Biochemist: Which surface of the target, a bacterial biotin-requiring enzyme, does this nanobody cover?

The target sequence is: MIDVVMPQLGEDIAEATVSQWLVRVGDAVVKDQPLLEVETSKADVEIPSPTNGVVEAIVAAVGATVAKGDLLCRIDETRTG

The starting nanobody is: EVQLVESGGGVVQPGGSLRLSCAASGFTLSDSAMYWYRQAAGIERELIASIFRSGSTRYVDSVKGRFTISRDNSENTMYLQMNSLRAEDTGLYYCAKGLYYGGATFRPKPGDPYWGQGTLVTVSS

A model of the two together, with the target as the first chain:
Amino acid sequence: MIDVVMPQLGEDIAEATVSQWLVRVGDAVVKDQPLLEVETSKADVEIPSPTNGVVEAIVAAVGATVAKGDLLCRIDETRTG
Amino acid sequence: EVQLVESGGGVVQPGGSLRLSCAASGFTLSDSAMYWYRQAAGIERELIASIFRSGSTRYVDSVKGRFTISRDNSENTMYLQMNSLRAEDTGLYYCAKGLYYGGATFRPKPGDPYWGQGTLVTVSS
Repeated sequence: MIDVVMPQLGEDIAEATVSQWLVRVGDAVVKDQPLLEVETSKADVEIPSPTNGVVEAIVAAVGATVAKGDLLCRIDETRTG
Repeated sequence: EVQLVESGGGVVQPGGSLRLSCAASGFTLSDSAMYWYRQAAGIERELIASIFRSGSTRYVDSVKGRFTISRDNSENTMYLQMNSLRAEDTGLYYCAKGLYYGGATFRPKPGDPYWGQGTLVTVSS
């Protein structure tokens, strides 16, 4: 089980708002596939999957404010959908 | 130096097909998220199709089932196959490169150096 956390987007971007999830629980994903979009004051940003696997849980809801290290979702890297 | 050159635009009748090309130099195309945008007169550029480092693709609803984004890594070239063209598909089509930073992809903004100059598609009877 892999926790996908909010990465550091840059020194001057402390937080972002989840604007859209691009996957659902149960979807198979591959490494580098975008999982969600977040909106910052400077840009729209796509957060990729760090691994192949199946989306186990989506934790950060659309509209949530997320900062570096916040849990976004969990991926079960031992499964293929 | 990053350079993107679009080609393949032209005039077609409704229902017709075109294939656009985006030749990339200065970077390996498969190492970046790549995008097709279009711009109709008087409107902001619209993202229409994406191909990601993984090879996964996404489309806006208005082009799903009609347009296919692809890439040929041996030619360092991205394509947009456009089928069943409609008058509302008329516009200037741009390819663009995403910026990968901090474990995430930043979509290109107007004014970034990672755009082509565009290729014109006109759908008219």

Structural biologist: It covers the target strand running from Asp44 to Pro48, along with neighbouring strands and loops. That surface mixes acidic residues, including Asp32, Glu37 and Glu46, with nonpolar ones such as Leu9, Leu22, Pro34 and Val45. All the structures and outcomes here are computed, not measured. We compare each design with the reference, meaning the best nanobody so far, which is initially the starting one.

Biochemist: Imagine a design that differs from it only by Ser54Gln in CDR2 and Gly102Ile in CDR3. How does its predicted affinity compare?

Structural biologist: It is predicted to be lower. In the reference, Ser54 rests against the target's Asp32, while Gly102 just brushes the target's Pro7 and Gln8. Larger side chains may crowd those loops, but this design has no reliable binding geometry, and the effects of the two substitutions cannot be separated.

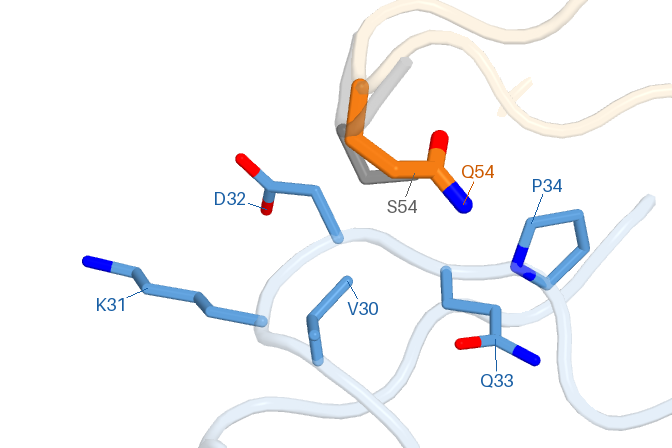
Ser54Gln is shown with the old side chain in gray, the new one in orange and target residues Val30 to Pro34 in blue. Only one of the repeated predictions is pictured each time, with dashes for its possible hydrogen bonds; a bond that most other predictions lack is treated as absent in the text.

Biochemist: If Lys109Arg goes into CDR3, is the modelled complex more or less stable?

Structural biologist: About equally stable, by prediction. The lysine grazes the target's Lys42, whereas arginine lies against that residue and hydrogen bonds to its backbone. The added contact brings no clear benefit, so the reference keeps lysine.

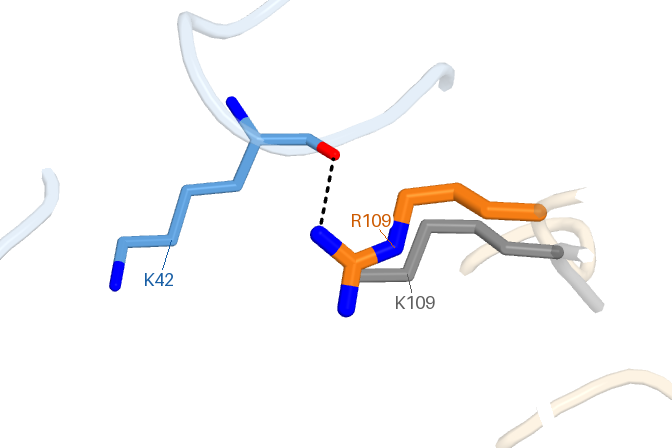
Lys109Arg is shown beside the target's Lys42.

Biochemist: Does Phe106Met, also in CDR3, gain or lose predicted affinity?

Structural biologist: It is expected to lose affinity. The phenylalanine ring sits against a nonpolar patch formed by the target's Leu9, Ala43 and Val45. Methionine cannot be placed with confidence, but I suspect its slim, flexible chain covers that patch less well than a broad ring.

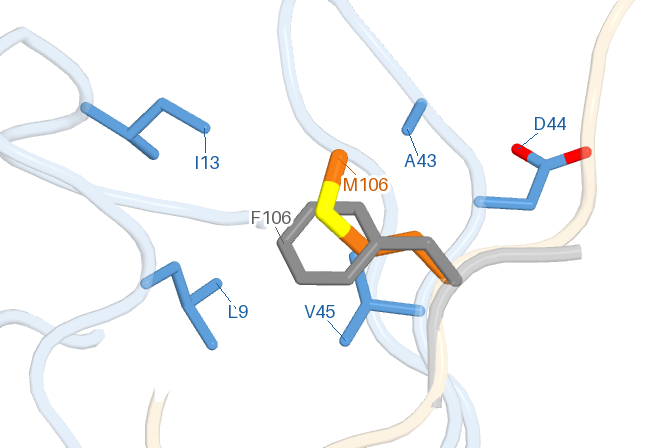
Phe106Met is shown with the target's Leu9, Ile13, Ala43 and Val45.

Biochemist: If we introduce Ala104Phe in the same loop, should we expect an improvement?

Structural biologist: No, expect a large decline. The alanine lightly touches the target's Leu9 and the strand from Val45 to Pro48. With so much of the target close to a methyl group, there is probably no room for a ring, although the new arrangement is uncertain.

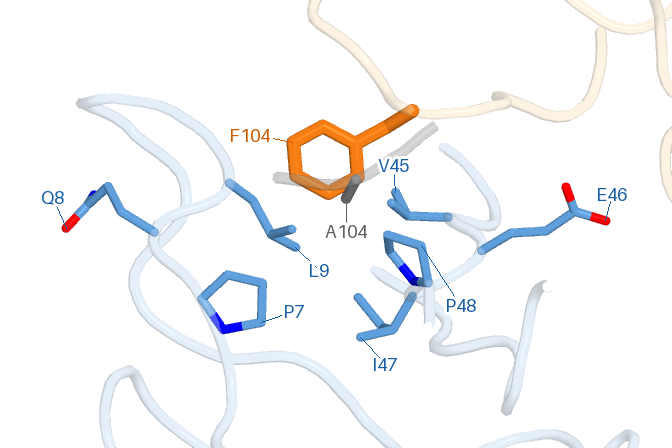
Ala104Phe is shown among target residues Pro7 to Leu9 and Val45 to Pro48.

Biochemist: Could Tyr35Arg, in CDR1, cost the binder some of its modelled grip?

Structural biologist: Yes, the predicted grip loosens sharply. Tyr35 hydrogen bonds to the target's Glu46. Arginine could in principle pair with that carboxylate, yet no convincing complex emerges. A complementary charge apparently cannot replace a hydroxyl held in position by a rigid ring.

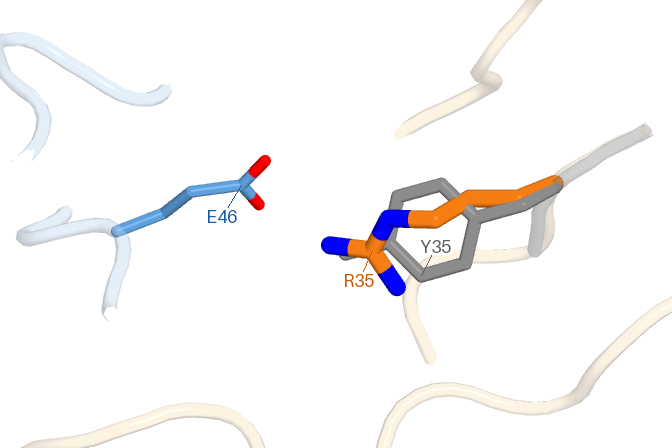
Tyr35Arg is overlaid on the reference pose beside the target's Glu46.

Biochemist: Suppose the only difference is Lys in place of Arg in CDR2, Arg58Lys. Where does the computed affinity stand?

Structural biologist: It is predicted to be below that of the reference. Arg58 lies against the target's Leu22, and where the lysine would sit is unresolved. Both are positive, so the loss may reflect arginine's longer reach or the flat packing face of its guanidinium group.

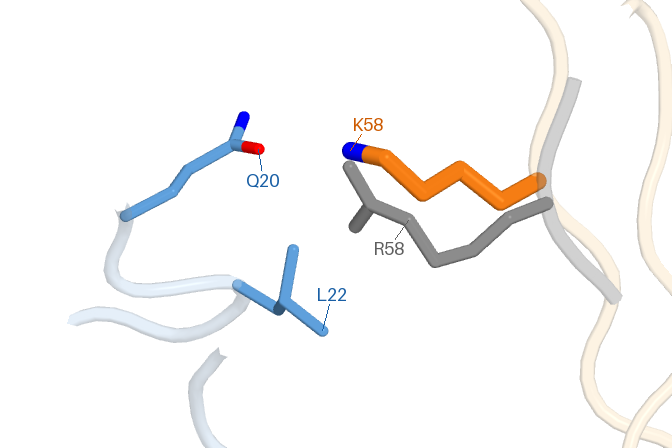
Arg58Lys is shown near the target's Gln20 and Leu22.

Biochemist: With Arg53Gly in CDR2 and Arg107Asp in CDR3, should we expect a more or less stable complex?

Structural biologist: Expect a far less stable one. Arg53 forms a salt bridge with the target's Asp32. Arg107 forms salt bridges with the target's Glu37 and Glu46, and its backbone hydrogen bonds to that of the target's Asp44. The design has no dependable pose. Removing both positive charges and facing an acidic surface with an acid is a likely cause, though this design cannot apportion the loss.

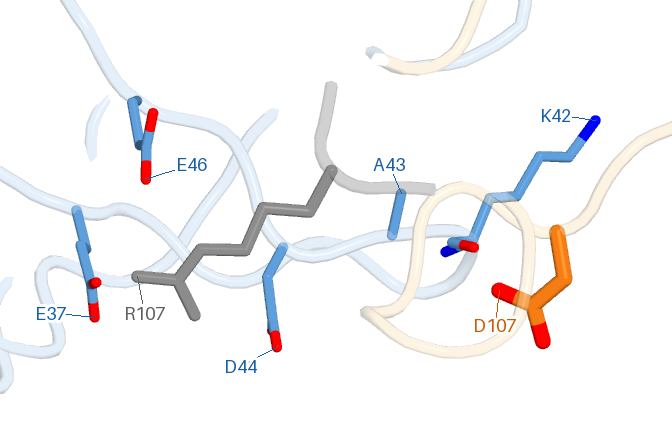
Arg107Asp is overlaid on the reference pose near the target's Glu37, Asp44 and Glu46.

Biochemist: Back in CDR1, is Tyr35His predicted to lose or gain affinity?

Structural biologist: It loses a great deal of predicted affinity. Histidine is aromatic and can donate a hydrogen bond, but it is shorter than tyrosine and may not reach the target's Glu46. Its placement is uncertain, but together with the arginine result, this suggests that position 35 needs a precise geometry.

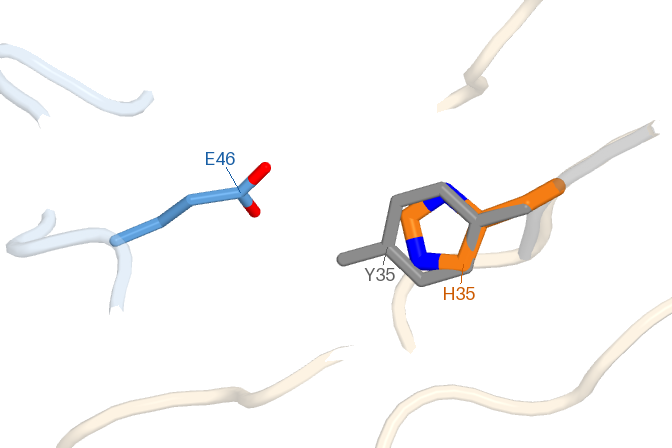
Tyr35His is superimposed on the reference pose with the target's Glu46.

Biochemist: Should we expect Arg53Tyr, in CDR2, to improve the binder?

Structural biologist: No, a steep decline is expected. Tyrosine is large and polar, but it cannot reproduce the salt bridge to the target's Asp32. There is no trustworthy structure for this design, so the need for a positive charge here is an inference.

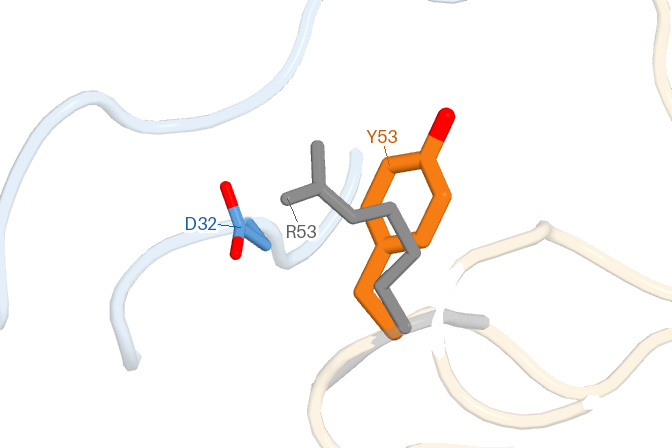
Arg53Tyr is laid onto the reference pose next to the target's Asp32.

Biochemist: Might Arg107Glu, in CDR3, loosen the predicted grip?

Structural biologist: Yes, the modelled grip is much looser. The new contacts cannot be established, but a carboxylate replaces the group that pairs with the target's Glu37 and Glu46. Attraction presumably turns into repulsion, and this time the loss belongs to position 107 alone.

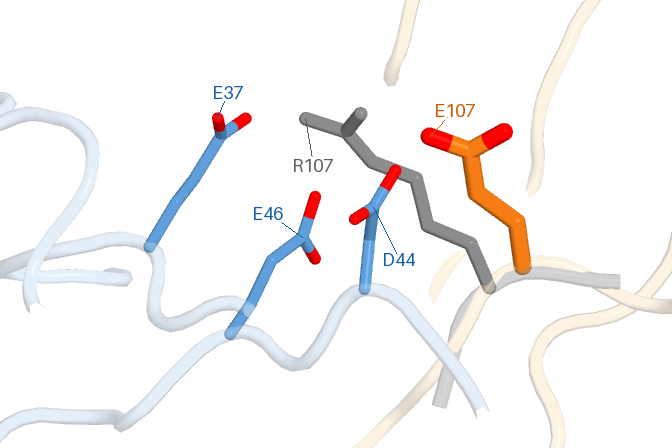
Arg107Glu is overlaid on the reference pose with the target's Glu37, Asp44 and Glu46.

Biochemist: Picture a design with Tyr35Ala in CDR1 and Arg58Leu in CDR2. How does its expected affinity compare?

Structural biologist: It is computed to be far lower. Alanine has no hydroxyl to offer the target's Glu46. Leucine might seem a natural partner for the target's Leu22, but no credible pose supports that pairing. Both positions are sensitive to other single substitutions, so either could contribute.

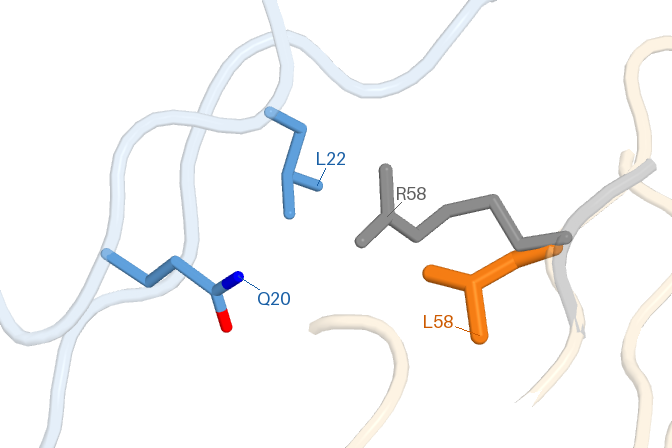
Arg58Leu is superimposed on the reference pose near the target's Gln20 and Leu22.

Biochemist: If Tyr101Phe goes into CDR3, what happens to the predicted stability of the complex?

Structural biologist: It stays about the same in the prediction. Tyrosine rests on the target's Leu9, while phenylalanine only skims that residue and the adjacent Gly10. The binder's Arg53 also loses its packing against the target's Asp32. The hydroxyl at 101 seems dispensable, but removing it gains nothing, so the reference stands.

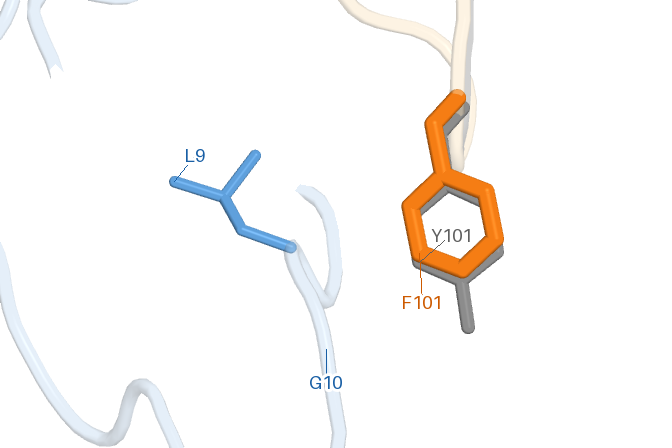
Tyr101Phe is shown beside the target's Leu9 and Gly10.

Biochemist: Is Phe106Ala, in that same loop, a gain or a loss in computed affinity?

Structural biologist: A predicted loss. The binding geometry is unclear, but a methyl group can hardly span the target's Leu9, Ala43 and Val45 as the ring does. Since methionine also falls short, shape and area seem to matter here as well as hydrophobicity.

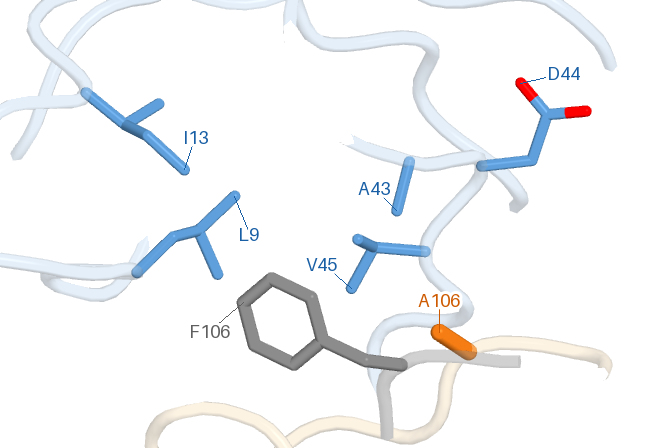
Phe106Ala is shown with the target's Leu9, Ile13, Ala43 and Val45.

Biochemist: If we introduce Thr105Arg next door, should the binder improve?

Structural biologist: No, expect no meaningful change. Arginine keeps threonine's backbone hydrogen bond to the target's Glu46, adds salt bridges to the target's Asp32 and Glu46, and bonds to the backbone of that aspartate. The binder's Phe52, Arg53 and Ser54 also gain contacts with the target loop at Lys31 and Asp32. However, the binder's Arg107 loses its backbone bond to the target's Asp44. That loss, or the cost of stripping water from charged groups, may cancel the gains. The reference is unchanged.

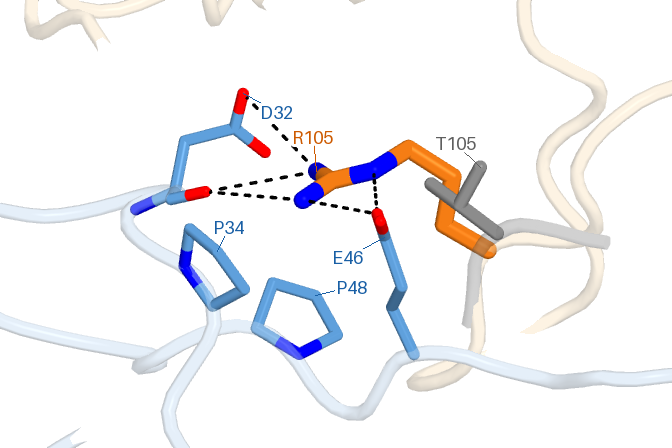
Thr105Arg is shown among the target's Asp32, Pro34, Glu46 and Pro48.

Biochemist: Could Thr105Ile cost the binder some of its predicted grip?

Structural biologist: No, the predicted grip tightens greatly. Isoleucine preserves the backbone bond to the target's Glu46 and now packs against both that residue and the target's Pro48, although the binder's Tyr101 loses its packing on the target's Leu9. Like threonine, isoleucine is beta-branched, which suits an extended backbone beside a strand. Its larger, wholly nonpolar side chain probably fits the proline ring and the glutamate's methylene groups better. This design becomes the reference.

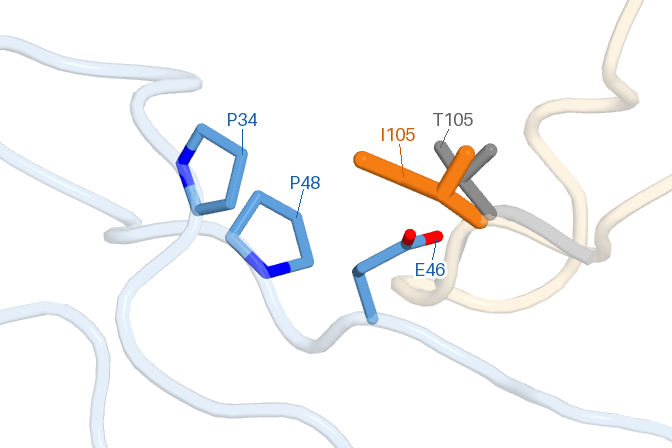
Thr105Ile is shown with the target's Pro34, Glu46 and Pro48.

Biochemist: Imagine adding Ser56Thr in CDR2 and Lys109Arg in CDR3 to that reference. How does the modelled affinity compare?

Structural biologist: It is predicted to be higher. Threonine sits against the target's Gln33, as serine does, but brings an extra methyl group. Position 109 goes from a glancing contact with the target's Lys42 to packing against the target's Ala43. Lys109Arg alone makes little difference in the starting nanobody, but the background has changed, so neither substitution can take sole credit. Both carry forward into the new reference.

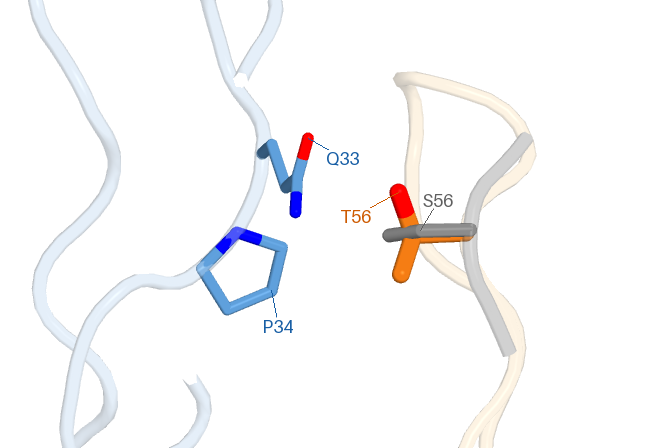
Ser56Thr is shown beside the target's Gln33 and Pro34.

Biochemist: If Phe52Tyr then goes into CDR2, is the computed complex more or less stable?

Structural biologist: More stable, according to the prediction. The ring still lies against the target's Pro34 and Glu46, and the new hydroxyl hydrogen bonds to that glutamate. The binder's Arg58 also gains a salt bridge to it, while the binder's Ser54 loses its packing against the target's Gln33. The benefit plausibly comes from adding polar partners for the carboxylate while preserving the ring's fit. This substitution is kept.

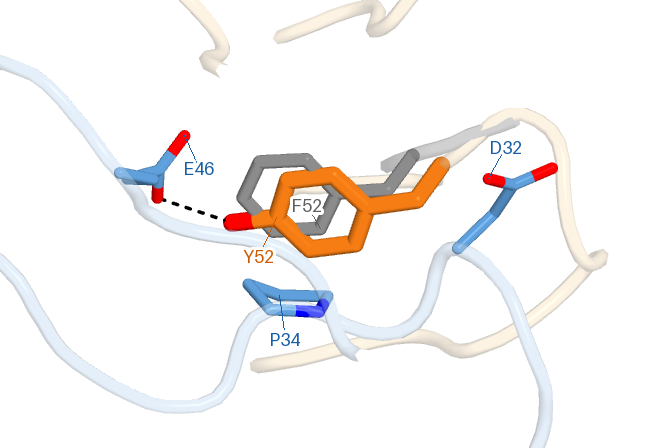
Phe52Tyr is shown with the target's Asp32, Pro34 and Glu46.

Biochemist: Which design is best overall?

Structural biologist: The one combining Phe52Tyr, Ser56Thr, Thr105Ile and Lys109Arg. It is predicted to bind far better than the starting nanobody, and its interface is modelled with confidence.

Its sequence is: EVQLVESGGGVVQPGGSLRLSCAASGFTLSDSAMYWYRQAAGIERELIASIYRSGTTRYVDSVKGRFTISRDNSENTMYLQMNSLRAEDTGLYYCAKGLYYGGAIFRPRPGDPYWGQGTLVTVSS

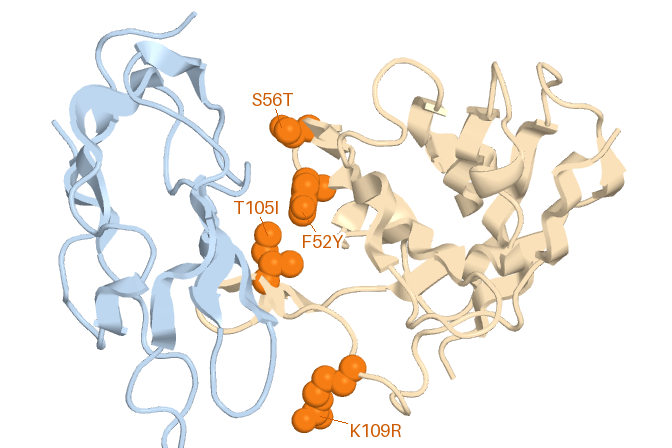
The whole final complex is shown with the target in pale blue, the binder in pale orange and the side chains that differ from the start as orange spheres.

Biochemist: So what does this target want from a binder?

Structural biologist: The predictions favor surrounding the target's Glu46 with partners: tyrosine hydroxyls at binder positions 35 and 52, arginines at 58 and 107, and the backbone of 105. The binder's Arg107 also engages the target's Glu37 and Asp44, while its Arg53 pairs with the target's Asp32.

For the nonpolar parts, they favor isoleucine at 105 against the target's Pro48, phenylalanine at 106 against the target's Leu9 and Val45, and a small residue at 104. Threonine at 56 and arginine at 109 are favored as a pair.

They argue against an acid at binder position 107, a bulky ring at 104, a smaller side chain at 106, or giving up Tyr35, Arg53 or Arg58. Extra salt bridges alone promise no improvement, as arginine at 105 shows. The favored substitutions tend to preserve a residue's existing fit while adding nonpolar packing or a well-placed hydrogen bond.